Student: Which surface of the target does this binder cover? The target is a protein tyrosine phosphatase family protein from Calothrix rhizosoleniae, and the design is a 68-residue minibinder.

Target: MIIPIRIMSHNCIENIYNYLKISDKIATSGQPDKEDIATIKRAGYQLVINLAMSDSPDALVDEKKVVEATGMEYIHIPVVWDNPLIEDAKDFFKMMELNVNKKIFVHCVANKRASVFMYLYRYIYDSLNEEEAKKDLYAIWIPNQIWHKLIQDVIDVYR

Starting binder: SKEERKREREERNIERMMKLLEEVIKAPKSEKKKAGKKLTNFIQEQMDPFGESLQTSIVKTILFILLN

In silico complex, binder last:
């Protein structure tokens, strides 16, 4: 009698909530769970940037500790959902630029904040035209009035 | 599976939405607007941006009635 070897099913990185691969070095998502954090490490990411508030639904208790226990670096820039600030975007850009040589995973609750900040970063700091930068944003959502105003205000600062 | 994780998250979010609606219903008059904002923010951030479920539509209608 031959007993088949059962290979344990592992979550693919693409199964992380609202996951989107931006480039070979950058991906975005909604809130990962603890097992997802291990998957992110196994995919070769070196830095996790969290844009969600600590009291959000599905927030990982002690996410910093969970991420750092895998050997990844962790940066938390809490962005208030209905009052995002230009300074939040500036902090995000600074962290992206300081870590440009790393493989970076950016997340929030549902990828809505992350998708906007990533759109702004690529539009302002990359050579991509506006239409290419918007493609990935619109794959996640069409920003509401508050987030649309933030986008315009940030672009105006950097013109 | 990806489909199983999606279904579980949807179920959790519907439960959360209903709990937040209960908070609006139970809140004193002076706090209903704040509780309603918390529910509205949850729906806008967490629920499907490209399709709206019947449950979400019903909850939004109830919320409008409760606040107006």
């Amino acid at each position: 009698m031959i007993i088949p070897i059962r290979i344990m099913s592992h979550n693919c990185i693409e199964n992380i909530y609202n996951y989107l691969k931006i480039s070979d070095k950058i991906a975005t998502s909604g809130q990962p769970d603890k097992e997802d954090i291990a998957t992110i490490k196994r995919a070769g990411y070196q830095l996790v940037i969290n844009l969600a508030m600590s009291d959000s639904p599905d927030a990982l208790v002690d996410e910093k500790k969970v991420v750092e226990a895998t050997g990844m670096e962790y940066i938390h820039i809490p962005v208030v959902w209905d009052n995002p600030l230009i300074e939040d975007a500036k902090d995000f850009f600074k962290m992206m630029e300081l870590n440009v040589n790393k493989k970076i995973f950016v997340h929030c609750v549902a990828n809505k904040r992350a998708s906007v900040f990533m759109y702004l970063y690529r539009y302002i700091y990359d050579s991509l035209n506006e239409e290419e930068a918007k493609k990935d944003l619109y794959a996640i959502w069409i920003p509401n009035q508050i987030w649309h105003k933030l986008i315009q205000d940030v672009i105006d600062v950097y013109r | 599976s990806k489909e199983e994780r999606k279904r579980e998250r949807e179920e959790r979010n519907i439960e959360r939405m209903m709990k937040l609606l209960e908070e609006v219903i139970k809140a004193p008059k002076s706090e209903k607007k704040k509780a309603g904002k918390k529910l509205t923010n949850f729906i806008q951030e967490q629920m499907d941006p490209f399709g709206e479920s019947l449950q979400t539509s019903i909850v939004k209608t109830i919320l409008f009635i409760l606040l107006n």

Tutor: It covers a patch made largely of loops. The binder's first helix faces the target's Asn15, Tyr17, Asp33, Asp36, Pro57 and Asp58. Its second helix and the following loop lie across the target's Trp81, Asp82, Val109, Lys112, Arg113, Ile140 and Trp141. All structures and outcomes here come from computation, with nothing measured. Each mutation is compared with the reference, the best design so far.

Student: What does glutamine in place of Arg9, in the binder's first helix, do?

Tutor: It ranks lower. Glutamine still rests against the target's Tyr17, but the salt bridge to Asp58 becomes a hydrogen bond. A neutral amide is probably a poorer partner for that carboxylate. The binder's Phe50 also loses its contacts, far from the mutation.

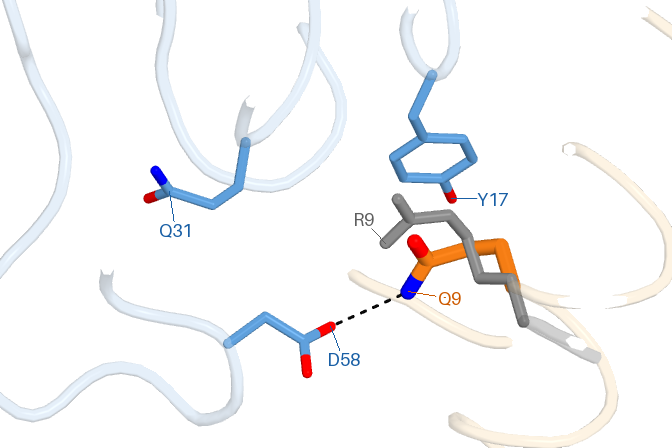
Glutamine (orange) in place of Arg9 (gray), with the target's Tyr17, Gln31 and Asp58 (blue). Throughout, dashed lines are the polar contacts of just the one model drawn; the discussion ignores those that don't recur across predictions.

Student: And lysine in place of Gln46, in the second helix?

Tutor: That is strongly disfavored by the calculation. Lysine keeps glutamine's contact with the target's Val109 and adds a salt bridge to Asp58. However, the binder's Arg12 loses its own bridge to Asp58, and its Phe42 leaves the target's Pro57. The new pairing may come at the expense of an existing one.

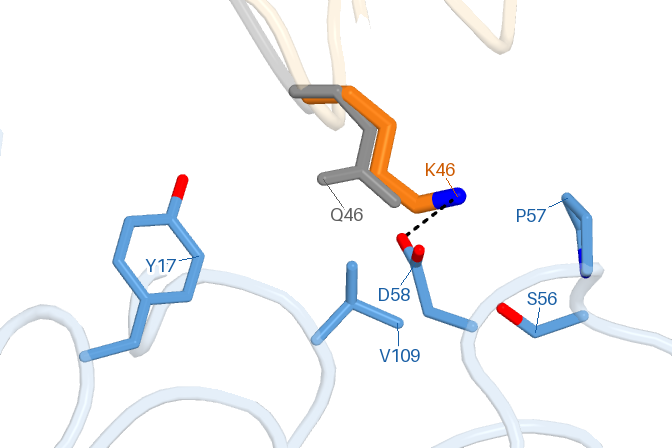
Lysine in place of Gln46, with the target's Tyr17, Ser56, Pro57, Asp58 and Val109.

Student: How about lysine in place of Arg16, in the first helix?

Tutor: Predicted affinity is lower. Like arginine, lysine touches the target's Pro57 and pairs with Asp58, and it adds a hydrogen bond to the Pro57 backbone. Among the changes elsewhere, the binder's Arg12 again loses Asp58. I infer that side-chain shape matters here as well as charge.

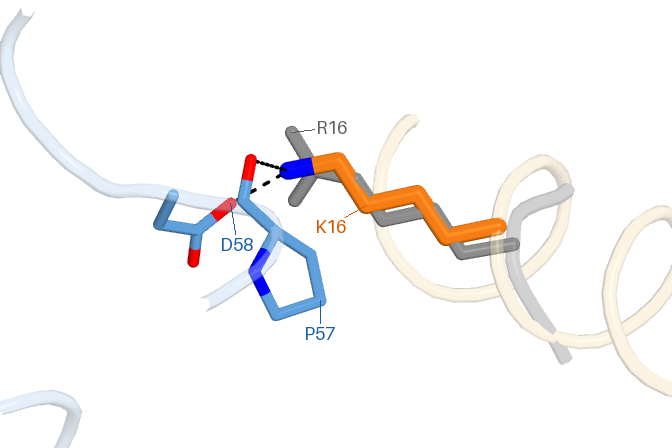
Lysine in place of Arg16, with the target's Pro57 and Asp58.

Student: What happens with glutamine in place of Lys2, at the start of that helix?

Tutor: The ranking is essentially unchanged, so Lys2 stays. Both side chains lie against the target's Asn15, and glutamine adds a hydrogen bond to it. At this edge of the interface, water may be an equally good partner.

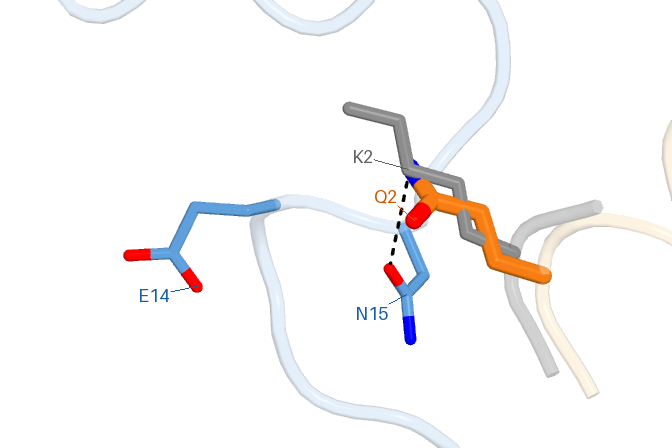
Glutamine in place of Lys2, with the target's Glu14 and Asn15.

Student: What of tryptophan in place of Phe42, in the second helix?

Tutor: It is inferior by the score. The larger ring keeps phenylalanine's contact with the target's Pro57 and hydrogen-bonds to Asp58. Other contacts form nearby, but the binder's Arg12 loses Asp58, Gln46 leaves the target's Val109, and Phe50 leaves the target's Ile140. The added bulk seems to unsettle the fit.

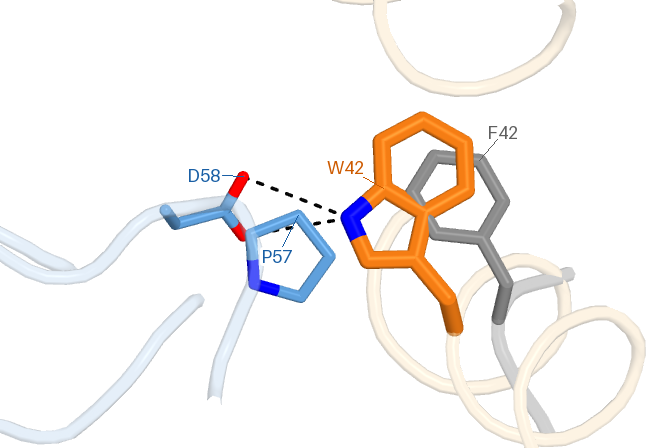
Tryptophan in place of Phe42, with the target's Pro57 and Asp58.

Student: And proline in place of its neighbor, Asn41?

Tutor: This is predicted to weaken binding. Asparagine sits against the target's Trp81 and Asp82 and hydrogen-bonds to the latter, whereas proline only grazes them. The binder's Lys37 also loses its salt bridge to Asp82, though Gln44 gains a hydrogen bond to Trp81. Proline has no hydrogen-bond donor and may also strain the helix.

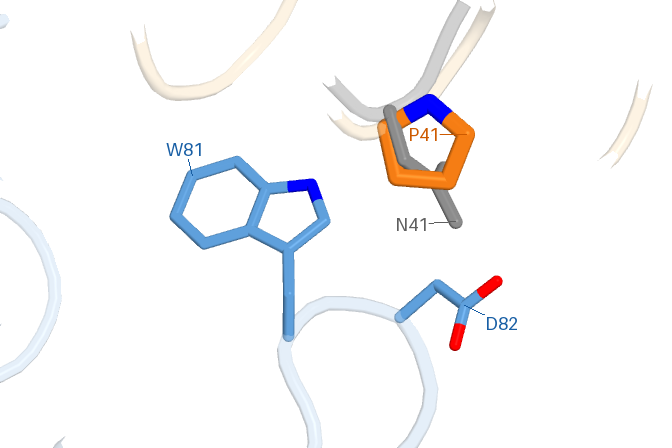
Proline in place of Asn41, with the target's Trp81 and Asp82.

Student: How does leucine fare in place of Glu45, near the end of the second helix?

Tutor: It ranks far lower, and the binder cannot be placed reliably. Glutamate fits against the target's Trp81 and Val109, forms a salt bridge with Arg113, and hydrogen-bonds through its backbone to Lys112. Leucine offers a nonpolar surface but no charge, which suggests that pairing with Arg113 matters.

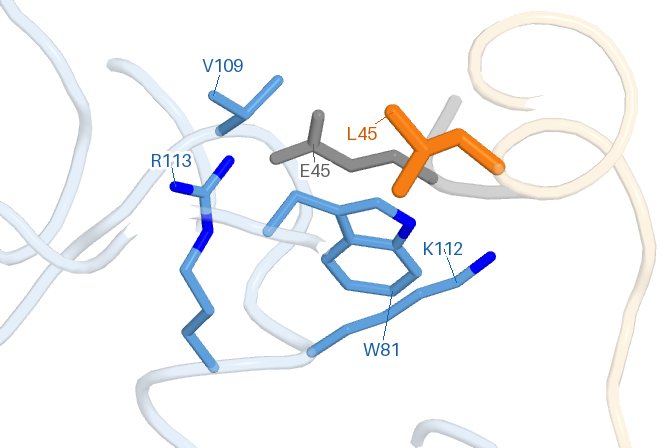
Leucine in place of Glu45, overlaid on the reference pose, with the target's Trp81, Val109, Lys112 and Arg113.

Student: What about arginine in place of Glu45?

Tutor: Predicted affinity is much lower, again without a trustworthy binding geometry. Reversing the charge would put a cation beside the target's Arg113 and Lys112, so repulsion plausibly adds to the loss of the salt bridge.

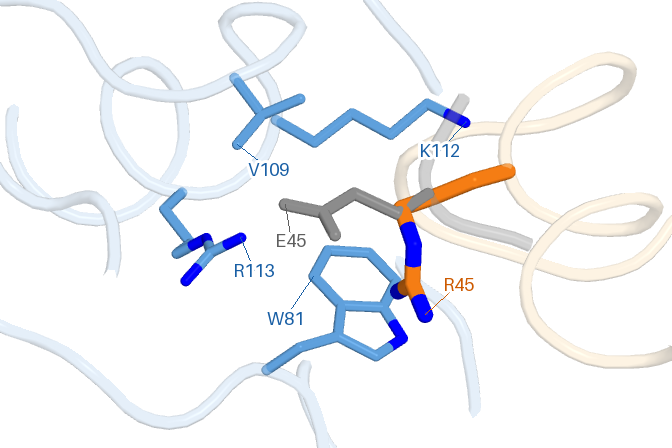
Arginine in place of Glu45, overlaid on the reference pose, with the target's Trp81, Val109, Lys112 and Arg113.

Student: And phenylalanine in place of Glu45?

Tutor: It is heavily disfavored by the calculation, and its placement is too uncertain to read contacts from. A ring might suit the target's Trp81, but it cannot form a salt bridge with Arg113. All three replacements remove the carboxylate, the likeliest common cause.

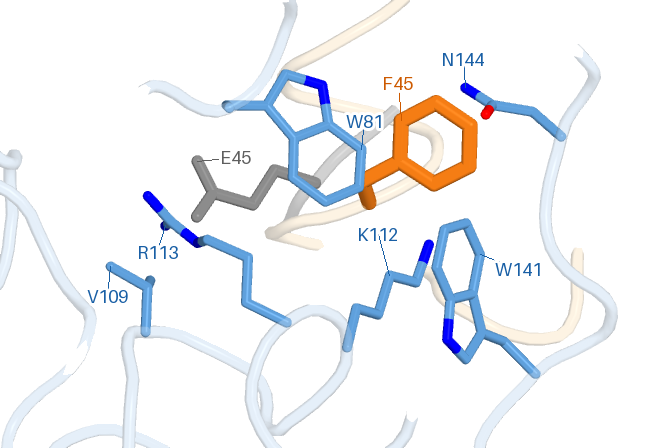
Phenylalanine in place of Glu45, with the target's Trp81, Val109, Lys112, Arg113, Trp141 and Asn144.

Student: What does valine in place of Phe50, in the loop after that helix, do?

Tutor: It ranks about level, and the reference stands. Phenylalanine lies on the target's Ile140 and Trp141, while the shorter valine makes no persistent contact. This hydrophobic packing apparently contributes little.

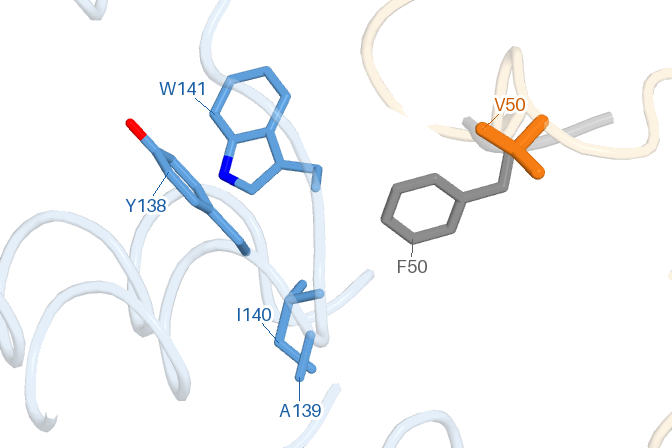
Valine in place of Phe50, with the target's Tyr138, Ala139, Ile140 and Trp141.

Student: How about arginine in place of Gln46?

Tutor: Predicted affinity is about the same, so glutamine stays. Arginine keeps the contact with the target's Val109, and adds packing on Pro57, a hydrogen bond to Ser56 and a salt bridge to Asp58. As with lysine, the binder's Phe42 leaves Pro57, but this time Arg12 keeps its bridge. That may be why the two cations fare so differently.

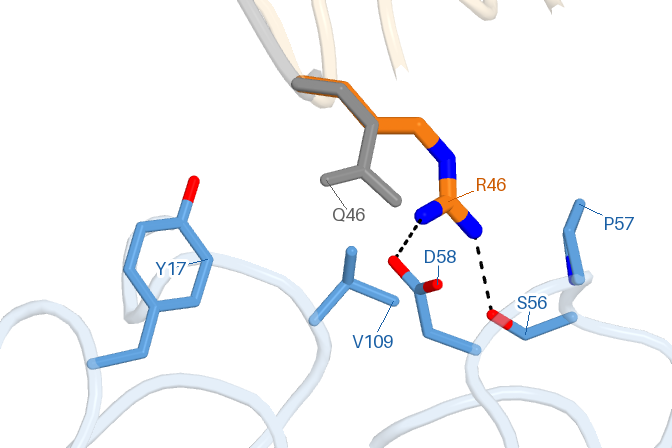
Arginine in place of Gln46, with the target's Tyr17, Ser56, Pro57, Asp58 and Val109.

Student: And proline in place of Gln44, in the second helix?

Tutor: It is far inferior by the score, with no dependable model of the complex. Glutamine's backbone hydrogen-bonds to the target's Lys112, as do the backbones of the binder's Glu45 and Met47. Proline probably distorts the turn that presents them.

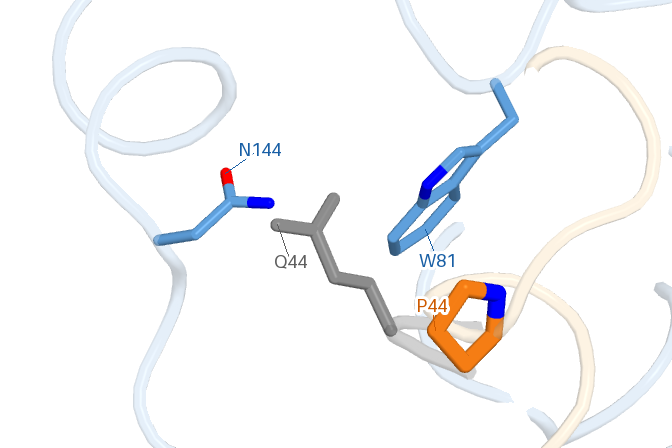
Proline in place of Gln44, with the target's Trp81 and Asn144.

Student: What comes of tyrosine in place of Phe50?

Tutor: It ranks lower. Where phenylalanine lies on the target's Ile140 and Trp141, tyrosine only brushes them and Ile142. Since valine gives up that packing at no evident cost, the contacts do not explain this result.

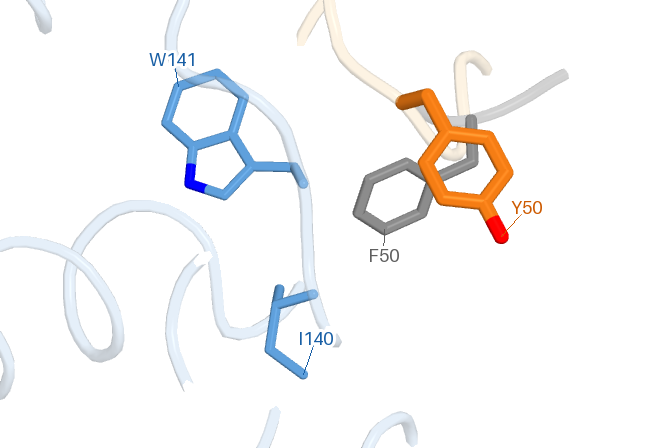
Tyrosine in place of Phe50, with the reference binder overlaid on the new pose and the target's Ile140 and Trp141.

Student: What about glutamate in place of Gln44?

Tutor: It is predicted to strengthen binding, and it becomes the reference. The backbone bond to the target's Lys112 remains, while the side chain now rests on Trp81 and hydrogen-bonds to Asn144. The binder's Gln46 also reaches the target's Pro57. A carboxylate is a strong hydrogen-bond acceptor and may also suit the nearby positive charge.

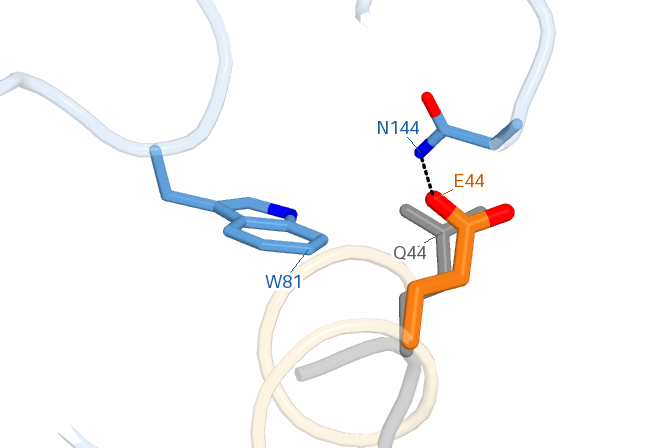
Glutamate in place of Gln44, with the target's Trp81 and Asn144.

Student: And isoleucine in place of that Glu44?

Tutor: It is disfavored by the calculation, so glutamate stays. Isoleucine preserves the contact with the target's Trp81 and the backbone bond to Lys112, but cannot hydrogen-bond to Asn144. That points to glutamate's polar tip as the useful part.

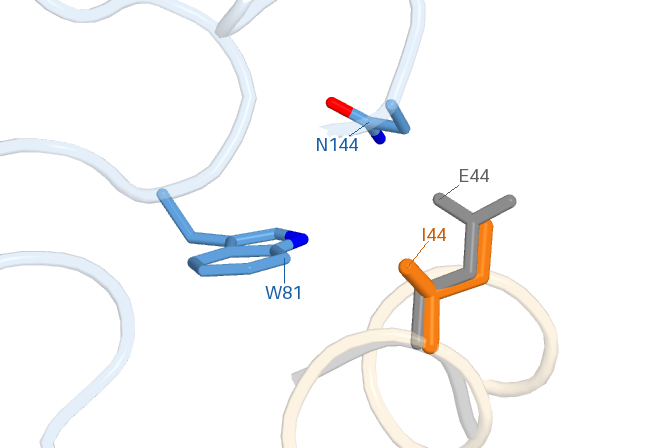
Isoleucine in place of Glu44, with the target's Trp81 and Asn144.

Student: How does lysine do in place of Asn41?

Tutor: It ranks much lower. Lysine still touches the target's Trp81 and Asp82, but loses asparagine's hydrogen bond and forms no salt bridge in exchange. The binder's Lys37 also loses Asp82, and Glu45 loses the target's Val109. As with proline, the link to Asp82 suffers, suggesting that a short amide fits this spot.

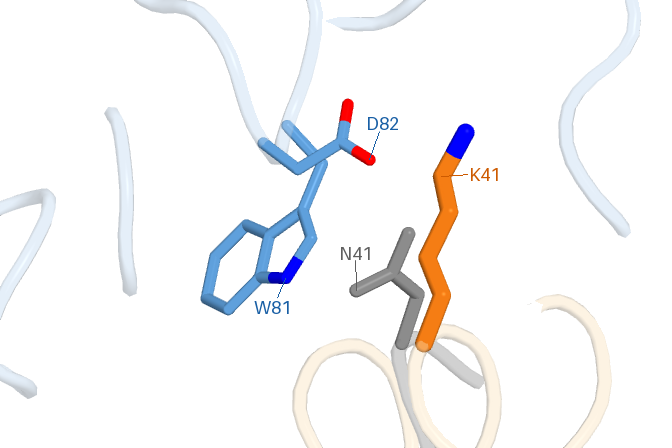
Lysine in place of Asn41, with the target's Trp81 and Asp82.

Student: And histidine in place of Gln46?

Tutor: It is superior by the score and becomes the reference. Histidine touches the target's Pro57 and Val109, just as glutamine does in the Glu44 design, and the binder's Arg9 gains packing against Asp58. A flat, largely uncharged ring may fit those nonpolar residues better, though such similar contacts leave the reason uncertain.

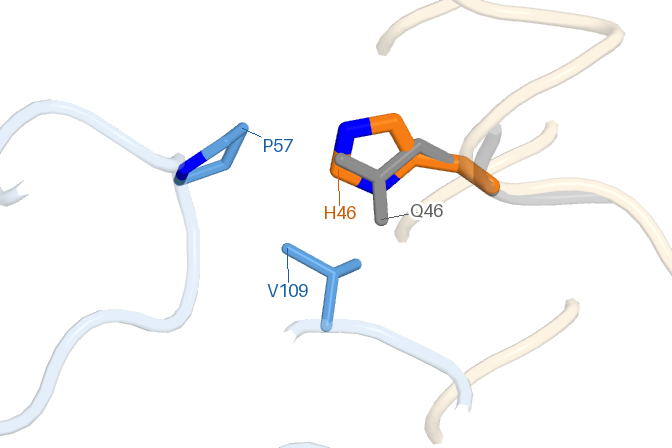
Histidine in place of Gln46, with the target's Pro57 and Val109.

Student: Which design is best overall?

Tutor: The one carrying both Glu44 and His46. It ranks far higher than the start, and its interface is predicted with confidence.

Final binder: SKEERKREREERNIERMMKLLEEVIKAPKSEKKKAGKKLTNFIEEHMDPFGESLQTSIVKTILFILLN

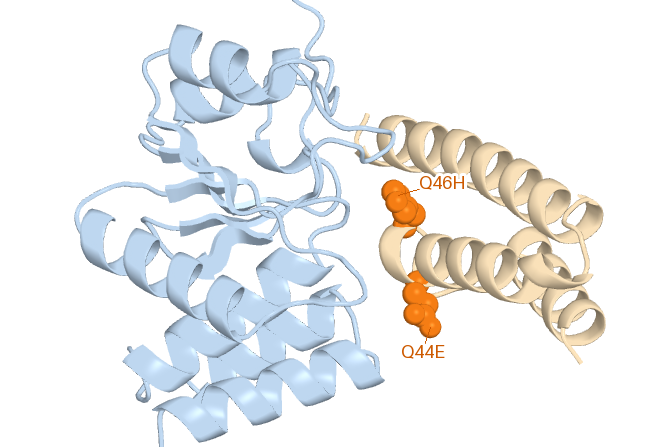
The final complex, with the target in pale blue, the binder in pale orange, and the changed side chains, Glu44 and His46, as orange spheres.

Student: So what does this target want from a binder?

Tutor: The predictions favor an acidic end to the second helix: Glu45 pairs with the target's Arg113, Glu44 reaches its Trp81 and Asn144, and the local backbone bonds to its Lys112. Nearby, they favor a short amide at binder position 41 for the target's Asp82, phenylalanine over tryptophan at 42 for its Pro57, and histidine at 46 against its Pro57 and Val109.

On the first helix, they favor keeping Arg9 and Arg16, which join Arg12 around the target's Asp58. The binder's Arg5 pairs with the target's Asp33 and Asp36, though no trial tests it. Binder position 2 tolerates glutamine, and position 50 tolerates valine but not tyrosine.

The predictions argue against removing the carboxylate at binder position 45, against proline at 41 or 44, and against lysine at 41 or 46. They also suggest avoiding new contacts with the target's Asp58 that cost the binder's Arg12 its salt bridge.